Scientist: The target is the beta subunit of urease from Synechococcus sp., and the binder is an antibody Fv.

The target sequence is: MAPLIPGELIPEPGELELNAGRPVTTISVANGGDRPVQVGSHFHFAEANAALQFDRDAARGQRLDIPAGTAIRFEPGDHRDVNLIPFAGHRRVIGFNGRINGPIDA

The starting design is: VH: QVQLVQSGAEVKKPGSSVKVSCKASGYTSGFDYYSWVRQAPGQGLEWIGGIIVGFDKTNYNAKFQGRVTITVDKSTTTAYMELSSLRSEDTAVYFCARLDFARSRNRTEVWGQGTTVTVSS VL: DIQMTQSPSSLSASVGDRVTITCKASQSIGFFLAWYQQKPGKAPKFLIYAGRNLASGVPDRFSGSGSGTDFTLTISSLQPEDFATYFCQQRDSSPYTFGQGTKLEIK

In silico complex, binder last:
Amino acid sequence: MAPLIPGELIPEPGELELNAGRPVTTISVANGGDRPVQVGSHFHFAEANAALQFDRDAARGQRLDIPAGTAIRFEPGDHRDVNLIPFAGHRRVIGFNGRINGPIDA
Amino acid sequence: QVQLVQSGAEVKKPGSSVKVSCKASGYTSGFDYYSWVRQAPGQGLEWIGGIIVGFDKTNYNAKFQGRVTITVDKSTTTAYMELSSLRSEDTAVYFCARLDFARSRNRTEVWGQGTTVTVSS
Amino acid sequence: DIQMTQSPSSLSASVGDRVTITCKASQSIGFFLAWYQQKPGKAPKFLIYAGRNLASGVPDRFSGSGSGTDFTLTISSLQPEDFATYFCQQRDSSPYTFGQGTKLEIK
């Protein structure tokens, strides 16, 4: 079993986030608006403010891989990479042997 | 695959302006980010600014604020960087770089070949 | 502005060696760091993004690690084509500053 990463939080109150075996998706996110945008740890990232430009299909069913109760701030005109993980309790089948990569509904 | 081809070398006098072009060929989603970076002779890399193509939203390094304008002509997939009030210390190779936000996995960032700008009396 | 300091400024190594280059930020940048390779007369080549992810087409002998202020680029077994100057760049906040570079020379 992969070791746990101390300090990572799962959205449940008072619990550490467990990242063992969860796929991480890294995307680039830009804020094309005139105001800062802040996205919390448990927000469905694909639905983030329309001023944010990123691969929304890749973000489906996922949230920021950051401690619960924290957020990432996206400054106007800037871009930065973020790590996304699937919501807890959901598994996304990533098959490249002719199987469907199934959608995850919120 | 995307390639970036920049305009040719330029020799400029102090106080003038230069406009460097960066034409993208191949696939582009229109949701690109272009950045401009320069490298003075024998020196490291310096970020000048960038543009979020889908929003025409620019951000500039404060060092260049007021002297630089970055634009994109979406119909020709060409980014431009114009630097005004040139000084000798602006002598450098100017690079454009492109990040395609529509392709998040196995990401690459493509760079143009560079444009040498020489500012001399 | 966030200052990025690379160590060492230069090093000599032989083909097959394991090489480690470090980059230190003047304040926490999370994992928002990229690594580039540059050969003389050429544009930088994108190697690593978000501290640890290989860009498309980059050999797996390259790896990145670290977060916060301390980051490492490792080349596990040097090849002749790896002799170049390496730059880190923080992507946490503009201006997106680069380290001063680390020149890797053949011994």

Where is the site?

Colleague: Mostly on strands T26 to N31, Q53 to F54 and G77 to N83, plus adjoining loops. Numbering is sequential along each chain. Binder residues carry HC or LC for heavy or light chain, and unlabelled residues are the target's. All structures and binding effects here are computed, not measured.

Scientist: HC F101 rests against S28, A30, Q53 and H79. What does HC F101L do?

Colleague: It is predicted to be harmless, and the start remains our baseline, the best design so far. Leucine touches only H79, suggesting that the ring's broader coverage is dispensable.

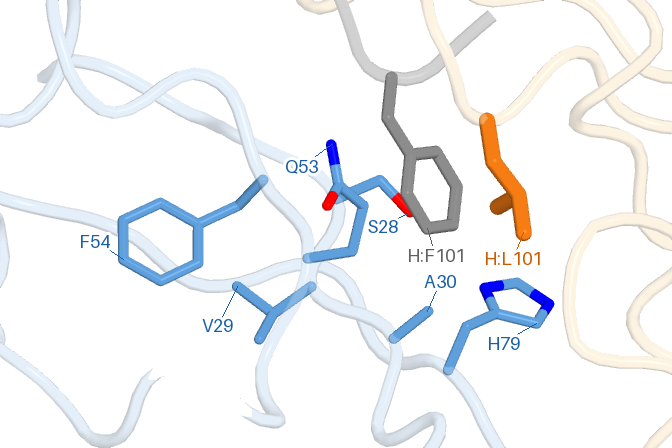
HC F101L near S28, A30, Q53 and H79, with the old side chain gray, the new one orange and target residues blue. The close-ups each come from a single predicted structure, whose polar contacts are dashed; some don't hold up in repeat predictions, and the text doesn't count them.

Scientist: And HC F31Y/F101L? HC F31 lies against Q53, with a backbone hydrogen bond to it.

Colleague: The predicted effect is neutral. Tyrosine keeps the packing without that bond, while leucine meets S28, A30 and Q53 and bonds backbone to backbone with D55. Gains and losses may cancel.

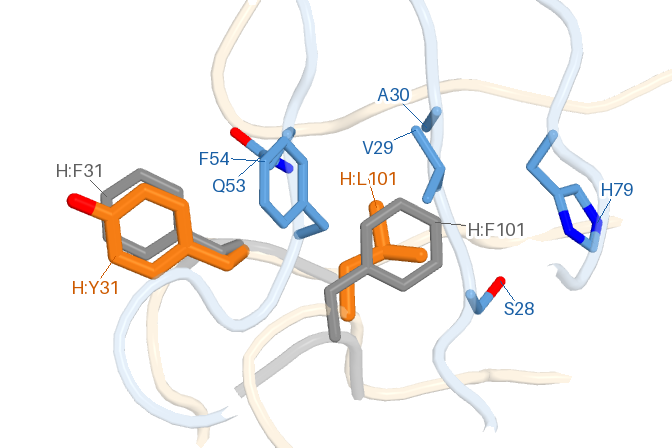
HC F31Y/F101L with S28, A30, Q53 and H79.

Scientist: HC F55 covers G32, A51 and Q53. How does HC F55W fare?

Colleague: It underperforms in silico. Tryptophan reaches the same residues, but HC K57 loses G77 and HC F101 loses Q53, so the larger ring may unsettle its neighbours.

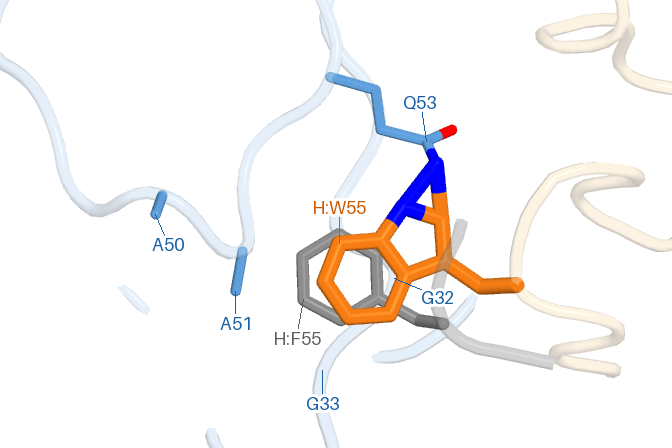
HC F55W beside G32, A51 and Q53.

Scientist: What about HC F55L with LC Y96L? That tyrosine touches and hydrogen-bonds to both D78 and H79.

Colleague: This mutant is predicted to destabilize the complex greatly. It cannot be placed reliably on the target, so there are no new contacts to interpret, and neither replacement can be blamed alone.

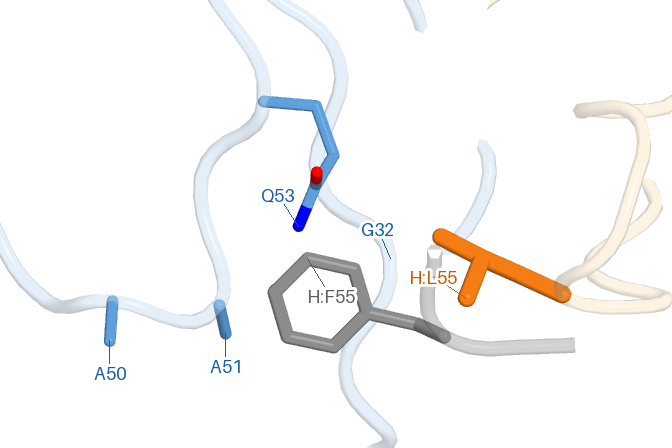
HC F55L with G32, A51 and Q53.

Scientist: Consider HC Y33S/R103I with LC F32D. HC Y33 touches H79, HC R103 has no consistent partner, and LC F32 lies against R80 and D81.

Colleague: The modelled interaction gets slightly weaker. Serine hydrogen-bonds to H79, isoleucine reaches I27, D55 and A58, and aspartate forms a salt bridge with R80. Losses elsewhere, including the bond from HC N59 to D78, may outweigh these.

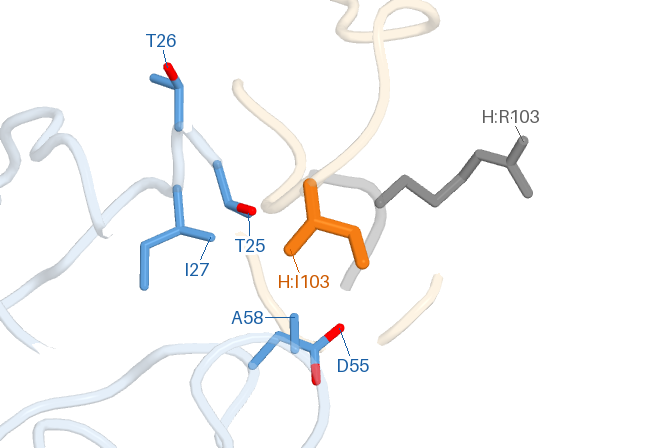
HC R103I near I27, D55 and A58, with the old binder laid onto the new pose.

Scientist: HC A102 grazes D55, and LC R52 grazes V24 and N83. What comes of HC A102N with LC R52Y?

Colleague: Essentially no predicted change. Asparagine finds no lasting contact, while tyrosine touches M1 and hydrogen-bonds to D65 and N83. These peripheral additions seem to offer little.

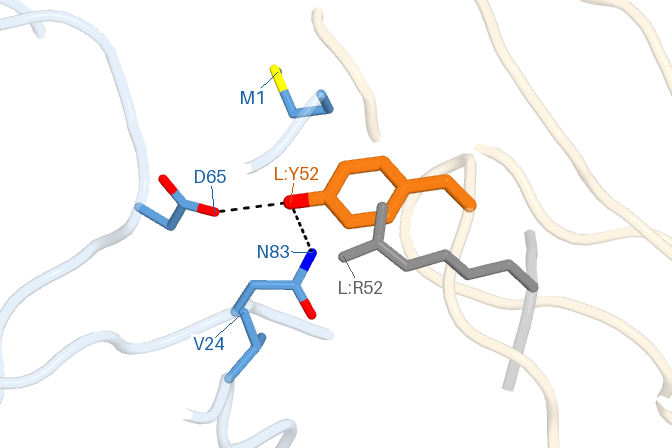
LC R52Y among M1, V24, D65 and N83.

Scientist: HC L99, in the third heavy-chain binding loop, only brushes S28 and H79. What about HC L99H?

Colleague: It is predicted to stabilize the complex and becomes the baseline. Histidine settles against H79, and its flat, polar ring may suit this polar patch of strand.

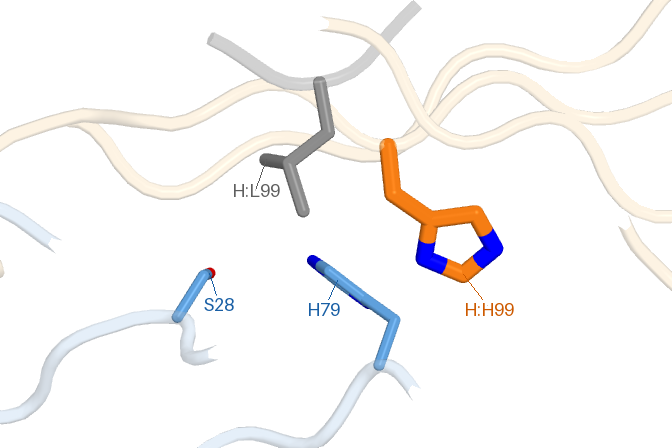
HC L99H beside S28 and H79.

Scientist: On that baseline, HC F101 touches A30, Q53 and H79, and LC F32 touches I72, R80 and V82. How does HC F101L with LC F32Q compare?

Colleague: The modelled interaction gets much stronger, and both replacements carry forward. Leucine contacts S28 and A30 and makes a main-chain bond with D55. Glutamine lies along R80 and D81, hydrogen-bonding to the D81 backbone as a phenyl ring cannot. That may explain the gain, since HC F101L alone is neutral on the starting design, but no mutant isolates the glutamine.

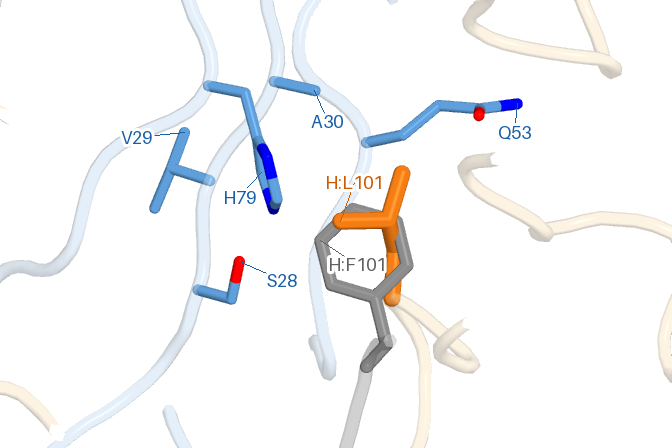
HC F101L with S28, A30, Q53 and H79.

Scientist: Take HC I52Y/F55S/R107L. HC I52 touches A30, N31, G32 and G77, HC F55 covers its usual patch, and HC R107 pairs with D81.

Colleague: The predicted effect is strongly negative. Tyrosine adds hydrogen bonds to G77 and H79, but serine retains only G32, and leucine meets S28 with no salt bridge. Losing both aromatic packing and a charge pair could be responsible, though the three replacements cannot be separated.

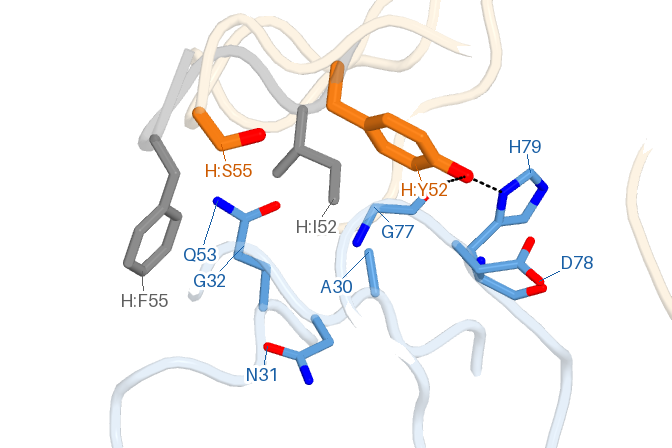
HC I52Y/F55S near A30, G32, Q53, G77 and H79.

Scientist: What about HC Y33I/A102K with LC Q32N? HC Y33 contacts H79, HC A102 skims F54 and D55, and LC Q32 holds R80 and D81.

Colleague: It slightly outperforms in silico and becomes the baseline. Isoleucine keeps H79, lysine only skims D55, and asparagine preserves the D81 backbone bond. HC N59, LC S94 and LC Y96 all gain hydrogen bonds to D78, so the combination may seat that region better.

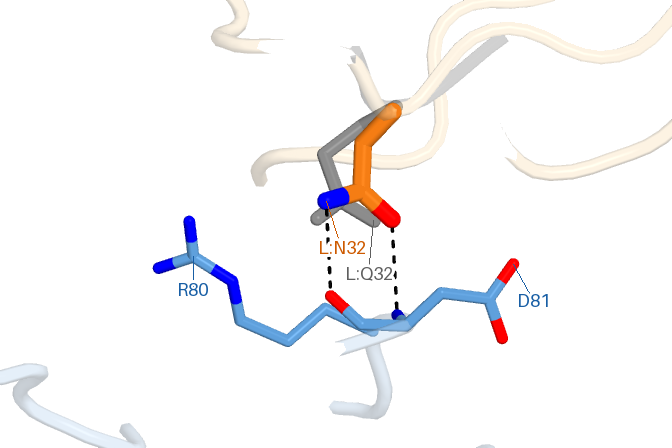
LC Q32N beside R80 and D81.

Scientist: HC F31 leans on Q53, and LC F31 on D81, V82 and N83. What happens with HC F31N and LC F31H?

Colleague: The modelled interaction holds level, so the baseline stays. Asparagine hydrogen-bonds to Q53, while histidine makes only glancing contact with P13, G14 and N83. New polar bonds may offset the lost packing.

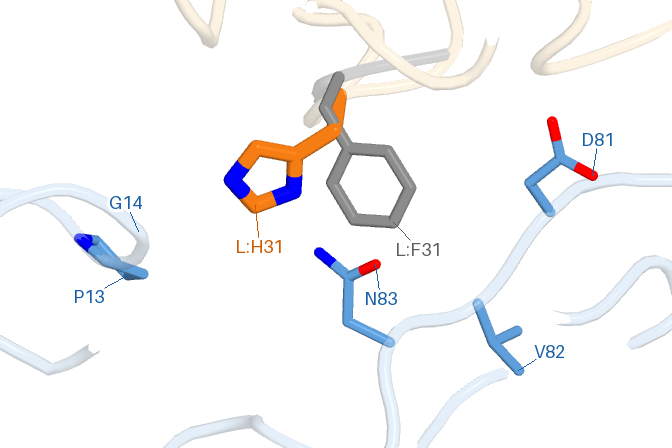
LC F31H with P13, G14, D81, V82 and N83.

Scientist: And HC G30D/F31Y with LC G30E? HC G30 hardly reaches Q53, HC F31 rests on it, and LC G30 has no regular contact.

Colleague: They are predicted to be harmless, with no gain. Aspartate's backbone bonds to Q53, tyrosine stays against it, and glutamate pairs with R80. Losing the bond between HC L101 and D55 may cancel any benefit.

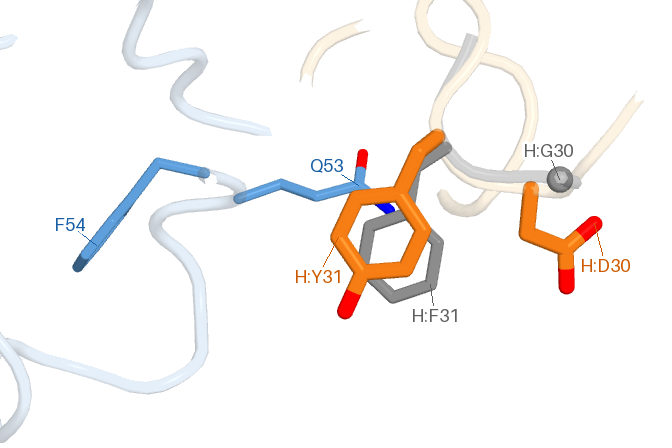
HC G30D/F31Y beside Q53 and F54.

Scientist: HC N59 hydrogen-bonds to D78 and the G77 backbone, and LC D92 forms a salt bridge with R80. How about HC N59Y with LC D92W?

Colleague: That pair is predicted to be harmful. Tyrosine bonds to H79 instead, and tryptophan spreads over P6, G7 and R80. LC S94 and LC Y96 also lose their bonds to D78, making disruption of that network a plausible cause.

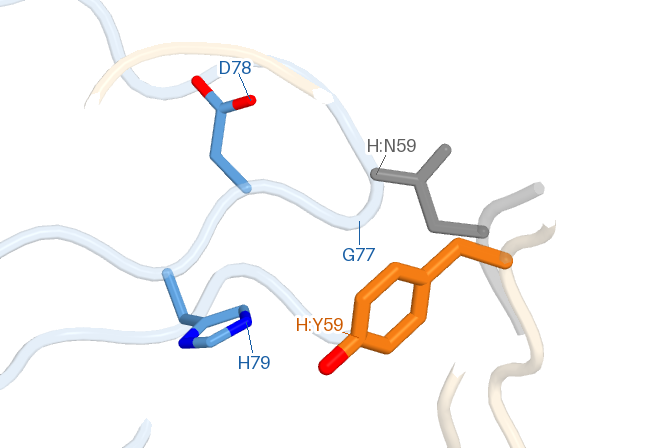
HC N59Y near G77, D78 and H79.

Scientist: What if the same R80 partner changes alone, as LC D92Y?

Colleague: It matches the baseline in silico. Tyrosine lies against R80 and bonds to it through its own backbone, apparently compensating for the salt bridge.

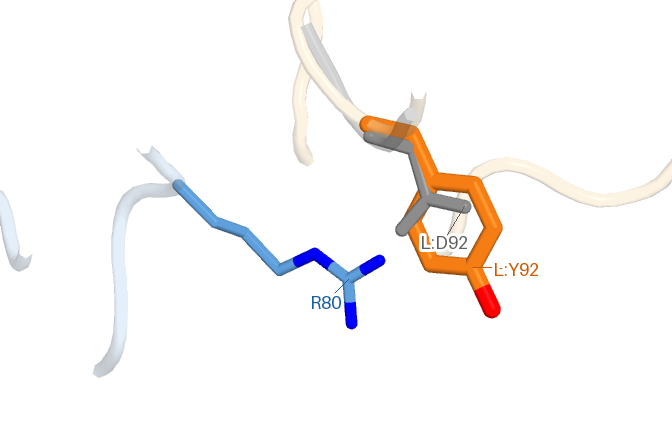
LC D92Y beside R80.

Scientist: Back at the ring over G32, A51 and Q53, what does HC F55N do?

Colleague: The predicted effect is slightly negative. Asparagine hydrogen-bonds to Q53 and the G32 backbone but gives up A51. Those bonds probably repay only part of the lost nonpolar packing.

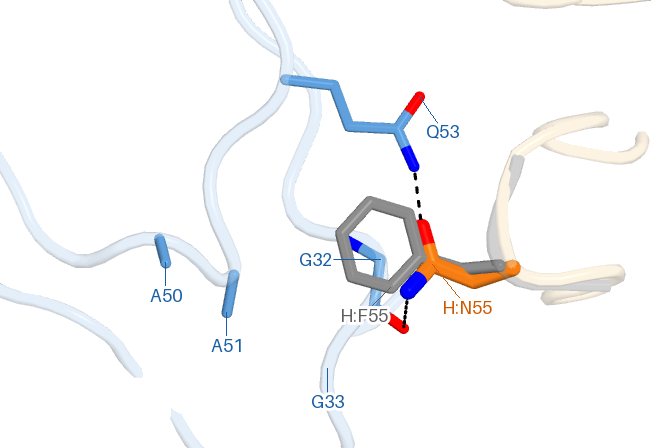
HC F55N with G32, A51 and Q53.

Scientist: HC H99 now touches and hydrogen-bonds to S28. What about HC H99I?

Colleague: The modelled interaction is about the same, although isoleucine merely brushes H79. The S28 bond seems dispensable, and the contacts do not explain why isoleucine matches histidine here when leucine trails it in the earlier design.

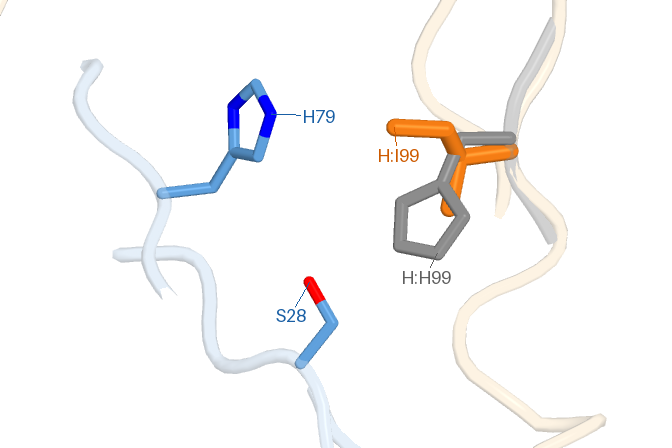
HC H99I near S28 and H79.

Scientist: How does HC F55Y with LC N32H fare? The phenylalanine covers G32, A51 and Q53, and the asparagine bonds to the D81 backbone.

Colleague: This mutant is predicted to destabilize the complex. Tyrosine keeps the packing and adds bonds to Q53 and the A50 backbone, while histidine leaves D81 for R80. Either the added hydroxyl or the lost D81 bond could be costly.

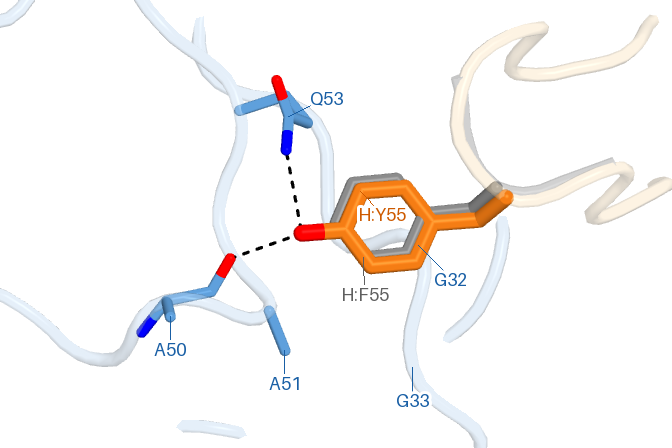
HC F55Y among G32, A50, A51 and Q53.

Scientist: And LC N32Q/D92I/Y96H? Those positions hold D81, R80, and D78 with H79, respectively.

Colleague: Its predicted effect is negligible. Glutamine keeps the D81 backbone bond, isoleucine scarcely meets R80, and histidine still bonds to D78. Preserving those hydrogen bonds may be enough.

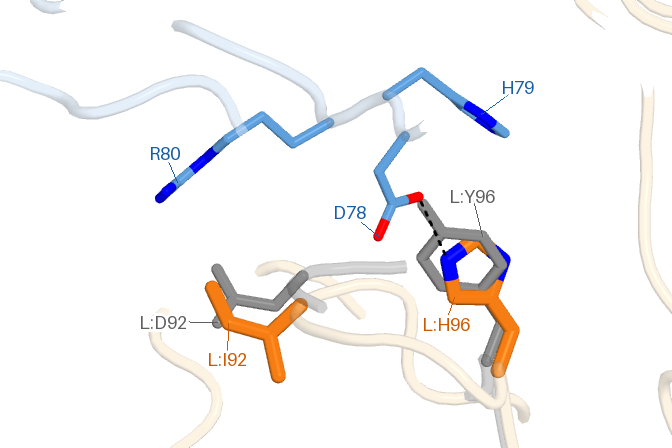
LC D92I/Y96H with D78, H79 and R80.

Scientist: Which design comes out best overall?

Colleague: The one carrying HC Y33I/L99H/F101L/A102K and LC F32N. It far outperforms the start in silico, and its interface is predicted with confidence.

Its sequence is: VH: QVQLVQSGAEVKKPGSSVKVSCKASGYTSGFDIYSWVRQAPGQGLEWIGGIIVGFDKTNYNAKFQGRVTITVDKSTTTAYMELSSLRSEDTAVYFCARHDLKRSRNRTEVWGQGTTVTVSS VL: DIQMTQSPSSLSASVGDRVTITCKASQSIGFNLAWYQQKPGKAPKFLIYAGRNLASGVPDRFSGSGSGTDFTLTISSLQPEDFATYFCQQRDSSPYTFGQGTKLEIK

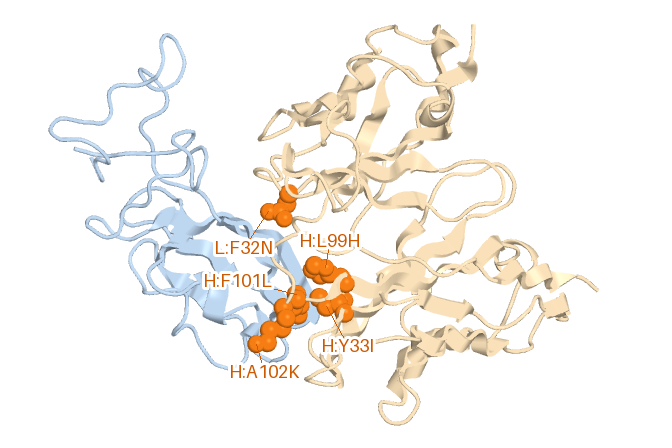
The whole final complex, with the target pale blue, the binder pale orange and side chains that differ from the start as orange spheres.

Scientist: So what does this target want from a binder?

Colleague: The predictions favor polar partners along the G77 to N83 strand: an amide at LC 32 for the D81 backbone, and hydrogen-bond donors at HC 59, LC 94 and LC 96 around D78. The best design also pairs HC R107 with D81 and HC K57 with D34, though neither charge is tested alone.

For packing, they favor phenylalanine at HC 55 over G32, A51 and Q53, alongside aliphatic residues at HC 33, HC 52 and HC 101. At HC 99, histidine is preferred to leucine, with isoleucine comparable in the final setting. HC 31 and LC 92 tolerate varied side chains.

They argue against enlarging or shrinking HC F55, and against combinations that break up the D78 network. Extra contacts at the rim bring no predicted gain in these mutants, so preserving the central ones comes first.